# Editing a minibinder against an Aquirhabdus DUF2059 protein

The target is a DUF2059 domain-containing protein from Aquirhabdus.

Target sequence: MKRLYIVLTALLISNATFAFETNKPDKKLVAEYLVAAKFEDAANATLAAIVERLPKNTPPEQLAALKNALNKTMGWDATKDQLADLVSNTYTKQELEAYIQFSKTPAGISYSEKITPFSKGFSEIVIQNEANLKKAEQPSK

Starting binder sequence: MSKPELIVESTVLALAVMARKGMFGGNFPQNFEKAAEFVAKKAEKMTDEELEEKIKELEEELQ

In silico complex, binder last:
């Protein structure tokens, strides 16, 4: 009985450690996921979207300094290793493999292309319903 | 802060608050990008005083 408990405990510890290592994605898989999910493209587009909204009369030296500060703190090169660590600590190997496989199918490509038009349509729903919310906030008559 | 700095700061803080609230599901990087475009566009139209107040609110939210 005592020897059986020791063997079962060792097996459970070994299996849990092995299962944990087996479920954790490796660096190559994480890098492939970041490409499939277009993280670099989105990081670059995010910074561009912010800079596009700065006043057109922003002094050129200030504009350059803000672009540089954004890139050094929020840019792809500044964040990619942190994002890779976050991904590897958030998702299992199986989840990343499933996403990458789906992202390469015609359905996955079509789904990805529809994110923008869906987001615009959803914004229109919120805007229309915000007008209705304002009417509902009026004193009842 | 100058207007450009207010727009950058308010936009980054708003995105951080939205991310903490789990508002970016599914295709996180694309949803984050679209949110940044939306928030920065709204910030561009705000006065310095409105942006300063927004920054204080967002900073308090992140506490």
């Amino acid at each position: 009985m005592k020897r059986l408990y020791i063997v079962l405990t060792a097996l459970l510890i070994s299996n849990a450690t092995f299962a944990f290592e087996t479920n954790k994605p490796d660096k190559k898989l994480v890098a492939e996921y970041l490409v499939a999910a277009k993280f670099e493209d989105a990081a670059n587009a995010t910074l561009a979207a912010i800079v596009e909204r700065l006043p057109k009369n922003t002094p050129p030296e200030q504009l350059a300094a803000l672009k540089n500060a954004l890139n050094k703190t929020m840019g792809w090169d500044a964040t990619k290793d942190q994002l890779a660590d976050l991904v590897s600590n958030t998702y299992t190997k199986q989840e990343l493999e499933a996403y990458i496989q789906f992202s390469k199918t015609p359905a996955g490509i079509s789904y990805s292309e529809k994110i923008t038009p869906f987001s615009k349509g959803f914004s229109e729903i919120v805007i229309q319903n915000e007008a209705n919310l304002k009417k509902a906030e009026q004193p009842s008559k | 802060m100058s207007k450009p700095e207010l727009i950058v700061e308010s936009t980054v803080l708003a995105l951080a608050v939205m991310a903490r609230k789990g508002m970016f599901g599914g295709n996180f990087p694309q949803n984050f990008e679209k949110a940044a475009e939306f928030v920065a566009k709204k910030a561009e139209k705000m006065t310095d005083e409105e942006l300063e107040e927004k920054i204080k609110e967002l900073e308090e939210e992140l506490q």

All structures and binding effects described here are predicted by computation, and none has been measured at the bench.

## Trial 1: proline 29 to arginine, glutamate 37 to tyrosine

Following these edits, the target is predicted to be bound far worse than by the parent, the best design so far and here the starting one. In the parent's second helix, Pro29 rests against target Ala37 and Phe39, while Glu37 grazes target Ala49. The variant cannot be placed reliably, so it is only an inference that a long, charged arginine suits the proline's nonpolar site poorly.

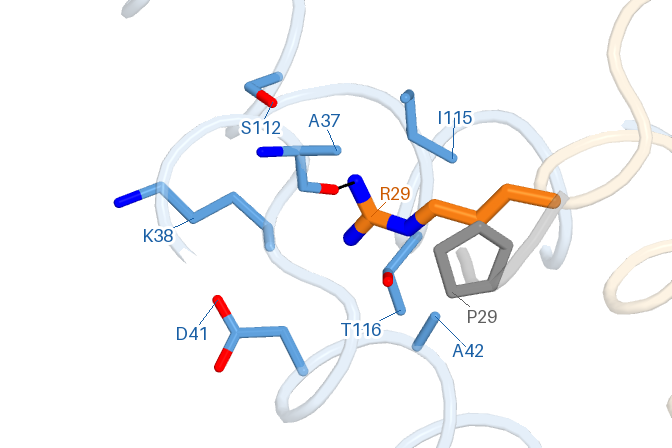
Proline 29 to arginine, with the old side chain gray, the new one orange, and target residues including Ala37, Asp41 and Ile115 blue. The close-ups each come from a single predicted structure, whose polar contacts are dashed; the discussion ignores those that don't recur across predictions.

## Trial 2: proline 29 to threonine, glutamine 30 to leucine

Per the model, binding with Thr29 and Leu30 drops far below the parent's. Binder Gln30 had hydrogen-bonded to the backbone of target Ala37 and leaned on target Ile115. A leucine side chain cannot make that bond, but with Pro29 also gone and no dependable complex to inspect, I cannot apportion the damage.

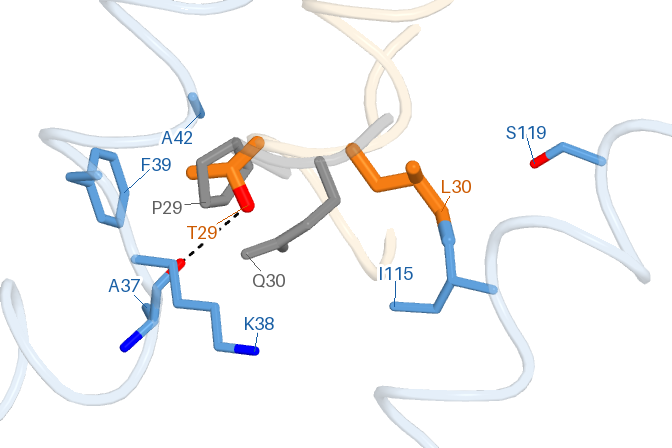
Proline 29 to threonine and glutamine 30 to leucine, near target Ala37, Phe39 and Ile115.

## Trial 3: proline 4 to alanine, glutamate 37 to proline

For the Ala4 and Pro37 variant, predicted binding deteriorates. Pro4, in the binder's first helix, fits against target Pro55, Thr58 and Gln62, which the smaller alanine only brushes. Binder Pro37 gains packing against target Ala49, but the binder shifts position. Both the lost ring and the strain of a mid-helix proline could contribute.

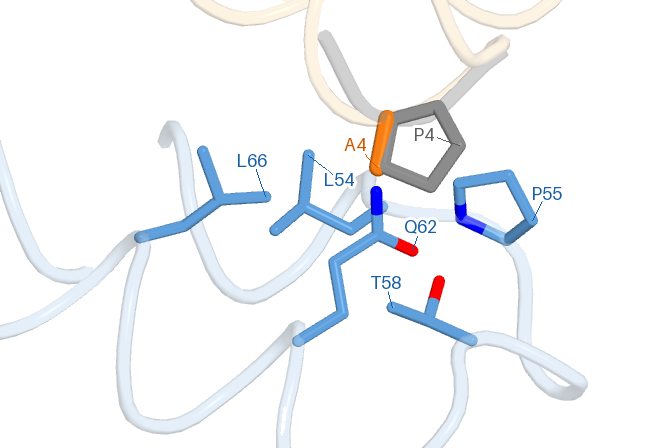
Proline 4 to alanine, beside target Pro55, Thr58 and Gln62.

## Trial 4: phenylalanine 28 to alanine, glutamine 30 to methionine

With these edits, the target is expected to be bound worse than by the parent. Binder Phe28 lies against target Phe39, whereas alanine finds no lasting partner. Met30 still meets target Ile115 but gives up the hydrogen bond to target Ala37, a residue that binder Pro29 also leaves. Either the aromatic contact or the bond may matter.

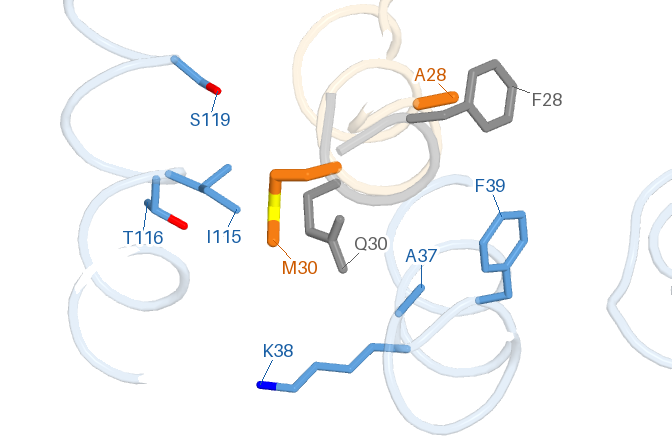
Phenylalanine 28 to alanine and glutamine 30 to methionine, with target Ala37, Phe39 and Ile115.

## Trial 5: glutamate 5 to glutamine, proline 29 to histidine

Modelled binding with Gln5 and His29 falls steeply from the parent's, and no trustworthy arrangement emerges. Binder Glu5 had only skimmed target Gln62 and Leu66. Losing Pro29 from its seat on target Ala37 and Phe39 is again a plausible cause, though the glutamate edit cannot be cleared.

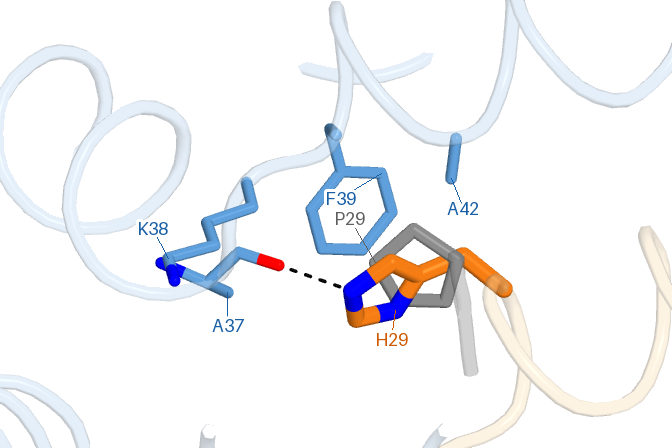
Proline 29 to histidine, near target Ala37, Phe39 and Ala42.

## Trial 6: glutamate 37 to valine, alanine 40 to tryptophan

For the Val37 and Trp40 variant, computed binding deteriorates greatly. Binder Ala40 sits against target Arg53, where there may be no room for an indole, and valine is a poorer helix former than glutamate. The modelled complex is too uncertain to check either idea.

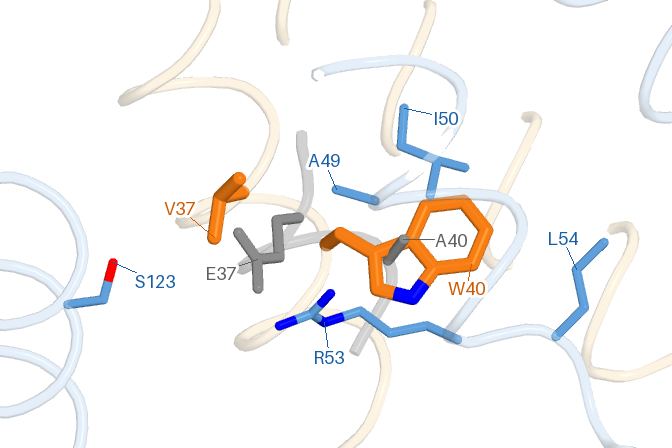
Glutamate 37 to valine and alanine 40 to tryptophan, with target Ala49, Ile50 and Arg53.

## Trial 7: threonine 11 to valine, valine 12 to isoleucine

Following these edits, the target is predicted to be bound better than by the parent. Val11 keeps the threonine's contact with target Ile50, offering a methyl in place of a hydroxyl. Ile12 settles against target Leu70 and Met74, where valine had merely grazed Leu70. Binder Val8 also gains target Leu54, and binder Leu15 gains target Met74. A more continuous hydrophobic face on the first helix is the likely benefit, and both edits pass into the new parent.

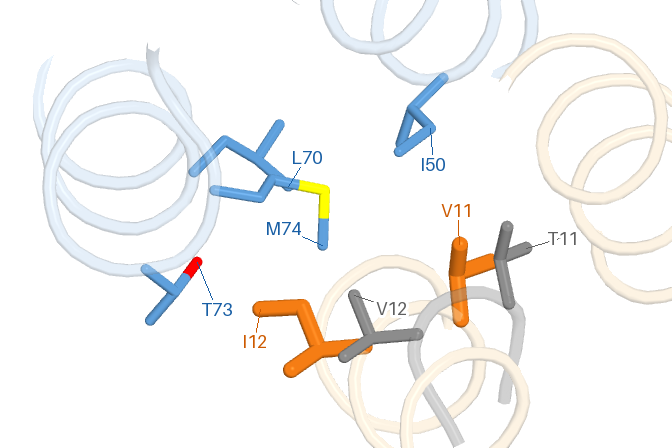
Threonine 11 to valine and valine 12 to isoleucine, with target Ile50, Leu70 and Met74.

## Trial 8: phenylalanine 28 to leucine, proline 29 to serine

Per the model, binding with Leu28 and Ser29 moves sharply downward from the parent's. Both positions still touch target Phe39, and the serine adds a hydrogen bond to the backbone of target Ala37. However, binder Val8 loses target Leu54 and Leu66, and binder Ile12 loses target Leu70. The original pair may help seat the whole binder.

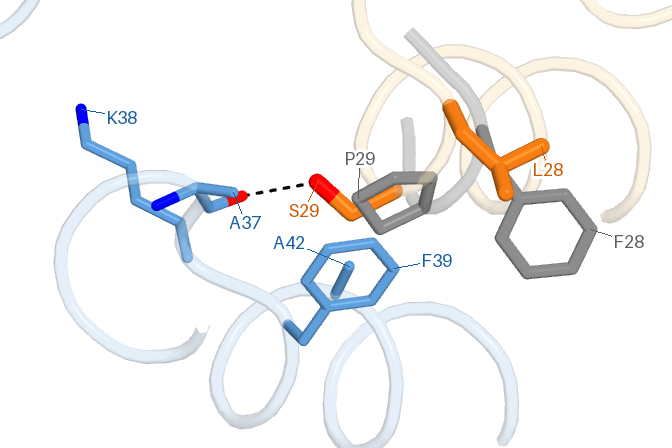
Phenylalanine 28 to leucine and proline 29 to serine, beside target Ala37 and Phe39.

## Trial 9: glutamate 5 to leucine, alanine 40 to leucine

For the double leucine variant, predicted binding is far weaker, with no credible placement on the target. In this parent, Ala40 tucks against target Ile50 and Arg53. Leucine, like tryptophan, may be too large there, although the loss of binder Glu5 confounds that reading.

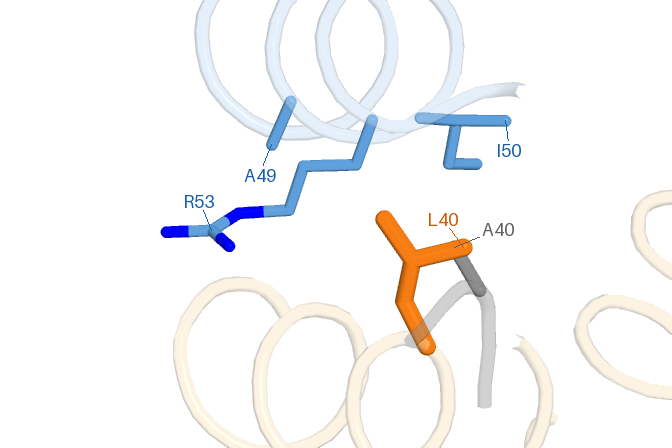
Alanine 40 to leucine, with target Ala49, Ile50 and Arg53.

## Trial 10: glutamate 5 to methionine, lysine 34 to histidine

After these edits, the target is expected to be bound much less well than by the parent. Met5 stays as peripheral as the glutamate. Where Lys34 hardly reached target Thr116, His34 lies against target Ile115, Thr116 and Ser119 and hydrogen-bonds to the latter two, while binder Asn27 bonds to target Tyr111. Yet binder Val8, Ile12 and Leu15 let go of target Leu54, Leu70 and Met74, respectively. The polar gains apparently cannot repay the lost hydrophobic packing.

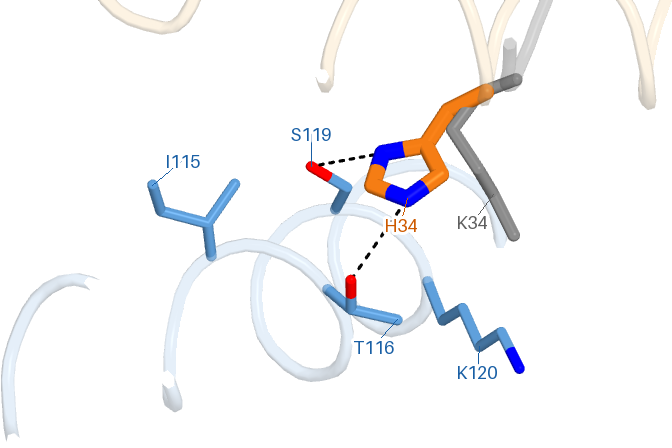
Lysine 34 to histidine, near target Ile115, Thr116 and Ser119.

## Trial 11: glutamate 5 to glutamine, glutamate 37 to leucine

Modelled binding with Gln5 and Leu37 sinks far below the parent's. Leu37 firms up the light contact with target Ala49, and Gln5 still only skims target Gln62 and Leu66. Meanwhile binder Val8 parts from target Leu54 and Leu66, and binder Leu15 from target Met74. These losses may be the cost, though the local contacts do not explain why they occur.

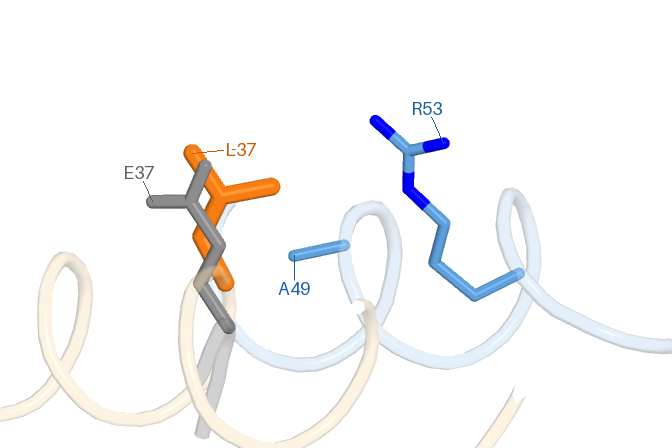
Glutamate 37 to leucine, beside target Ala49 and Arg53.

## Trial 12: isoleucine 12 to valine, glutamate 33 to alanine

For the Val12 and Ala33 variant, predicted binding improves. The restored valine keeps target Met74 but gives up target Leu70, and binder Leu15 also leaves Met74. Binder position 33 trades target Ala45 for Ala42. I suspect that a small, helix-favoring alanine suits this nonpolar patch better than a carboxylate, but the two edits are not separated here. This variant, retaining Val11, becomes the parent.

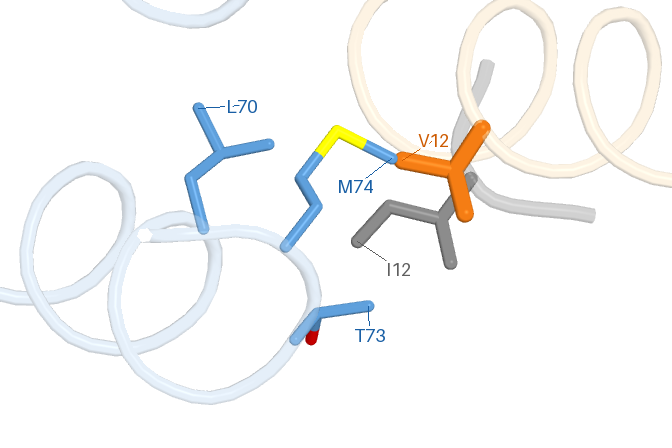
Isoleucine 12 to valine, with target Leu70, Thr73 and Met74.

## Trial 13: lysine 34 to leucine, lysine 41 to glutamate

Following these edits, the target is predicted to be bound about as well as by the parent, which is kept. Glu41 lies along target Arg53 as the lysine did, forming no salt bridge despite its opposite charge. Leu34 just reaches target Thr116, where lysine had no stable partner. Binder Gln30 swaps its bond to target Ala37 for contact with target Ile115, so small changes may cancel.

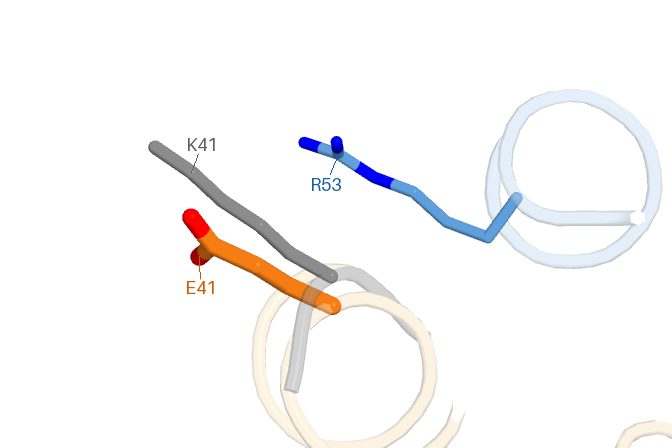
Lysine 41 to glutamate, beside target Arg53.

## Trial 14: glutamate 9 to threonine, lysine 41 to glutamate

Per the model, binding with Thr9 and Glu41 falls far beneath the parent's. Position 9 has no consistent target contact before or after, and Glu41 stays on target Arg53. The binder picks up target Ile115, Ser119 and Ser123, but its Val8 loses target Leu54 and its Phe28 loses target Phe39. Since Glu41 was tolerated in trial 13, suspicion falls on Thr9, which may weaken the first helix.

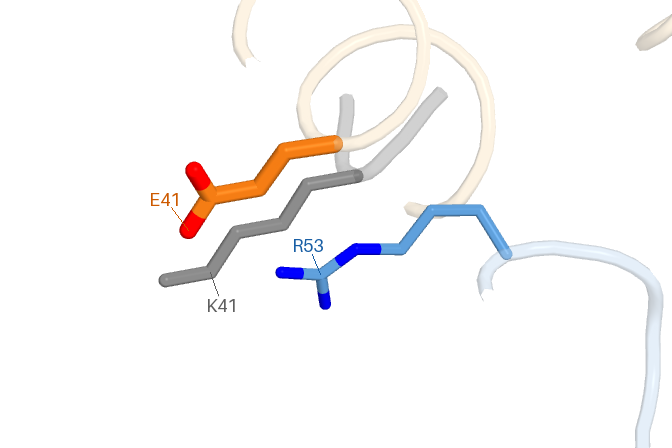
Lysine 41 to glutamate, shown with target Arg53.

## Trial 15: phenylalanine 28 to arginine, glutamate 37 to lysine

For the Arg28 and Lys37 variant, computed binding deteriorates severely. Arginine abandons the phenylalanine's contact with target Phe39, while Lys37 grazes target Ala49 much as glutamate did. Other binder residues gain contacts with target Ala42, Ala45 and Met74, but binder Val8 and Asn27 lose target Leu54 and Ile115, respectively. A charged group is probably a poor partner for this nonpolar patch.

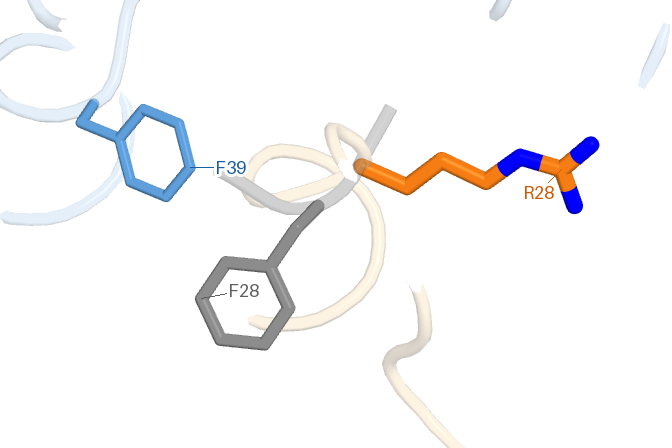
Phenylalanine 28 to arginine, near target Phe39.

## Trial 16: lysine 3 to arginine, lysine 41 to glutamate

With these edits, the target is expected to be bound about as well as by the parent, so neither is carried forward. Arg3 rests on target Pro55 and Glu41 on target Arg53, just as the lysines did. These contacts may rely more on the side chains' aliphatic stems than on their charged tips.

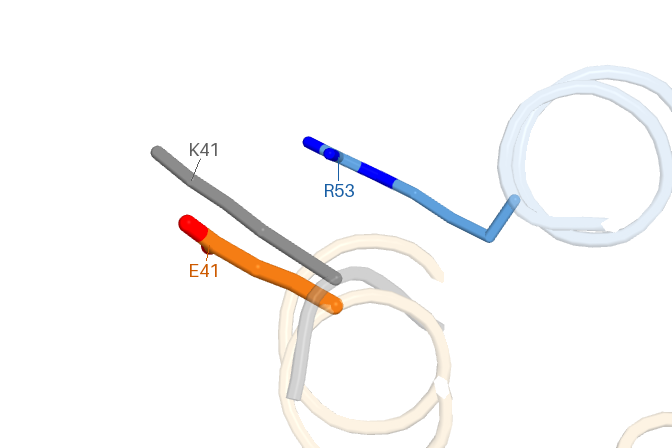
Lysine 41 to glutamate, next to target Arg53.

## Trial 17: glutamate 5 to lysine, lysine 41 to arginine

Modelled binding with Lys5 and Arg41 moves steeply downward from the parent's. Arg41 keeps the contact with target Arg53 but brings like charges close together. Lys5 brushes target Leu66 and no longer Gln62. Binder Glu37 gains packing against target Ala49, while binder Val8 loses target Leu54. Repulsion and a loosened first helix could both contribute.

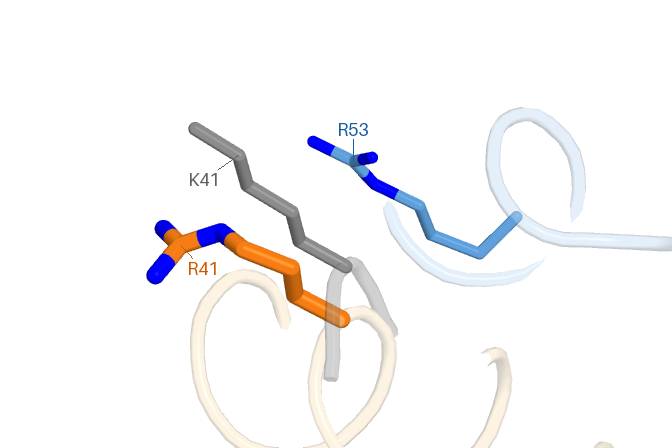
Lysine 41 to arginine, beside target Arg53.

## Trial 18: lysine 3 to arginine, glutamate 5 to lysine

For the Arg3 and Lys5 variant, predicted binding is far worse. Arg3 holds on to target Pro55, and position 5 still skims target Gln62 and Leu66. Yet binder Val8 loses target Leu54 and Leu66, and binder Phe28 loses target Phe39. Arg3 was tolerated in trial 16, which points to Lys5, though its own contacts give no reason. Glutamate near a helix's amino terminus is generally stabilizing, so the effect may be indirect.

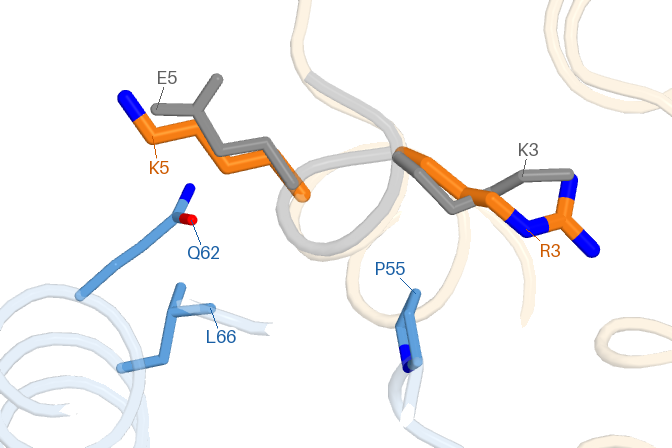
Lysine 3 to arginine and glutamate 5 to lysine, with target Pro55, Gln62 and Leu66.

## The final design and what the predictions favor

The best design comes from trial 12 and is predicted to bind far better than the start, with a confidently modelled interface. Its net edits are threonine 11 to valine and glutamate 33 to alanine.

Final binder sequence: MSKPELIVESVVLALAVMARKGMFGGNFPQNFAKAAEFVAKKAEKMTDEELEEKIKELEEELQ

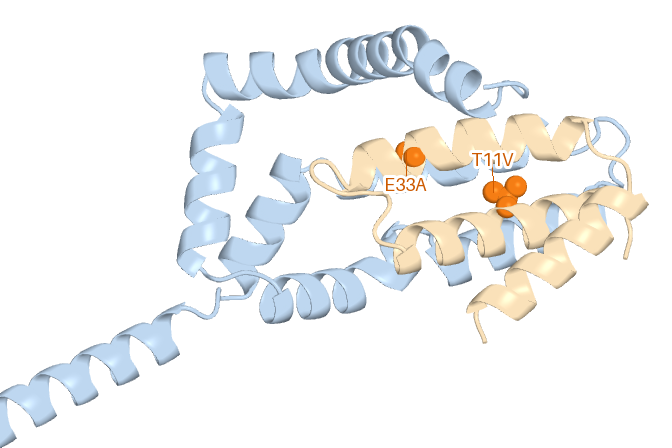
The final complex, with the target pale blue, the binder pale orange, and the altered side chains Val11 and Ala33 as orange spheres.

The predictions favor compact hydrophobic side chains along the binder's first helix. Pro4 and Ile7 cover the target around Leu54 and Pro55, Val11 meets target Ile50, and Val12 meets target Met74, while Ser2 adds a hydrogen bond to target Gln62. Binder Val8 sits among target Leu54, Leu66 and Leu70, and its separation from Leu54 repeatedly accompanies large predicted losses.

On the binder's second helix, they favor aromatic Phe28 and rigid Pro29 against target Phe39, with Gln30 bonding to the backbone of target Ala37. Binder Phe32 and Ala36 cover target Thr46, and small alanines at 33 and 40 face target Ala42 and Arg53. Binder Glu44 forms the salt bridge to that arginine, whereas binder position 41 accepts lysine or glutamate.

They argue against replacing binder Phe28 or Pro29, enlarging Ala40, or gaining peripheral contacts at the expense of the hydrophobic face. They also favor keeping binder Glu5, Glu9 and Glu37, although these scarcely engage the target, since every variant lacking one is predicted to bind worse. Because the edits all come in pairs, each of these single-position preferences remains an inference.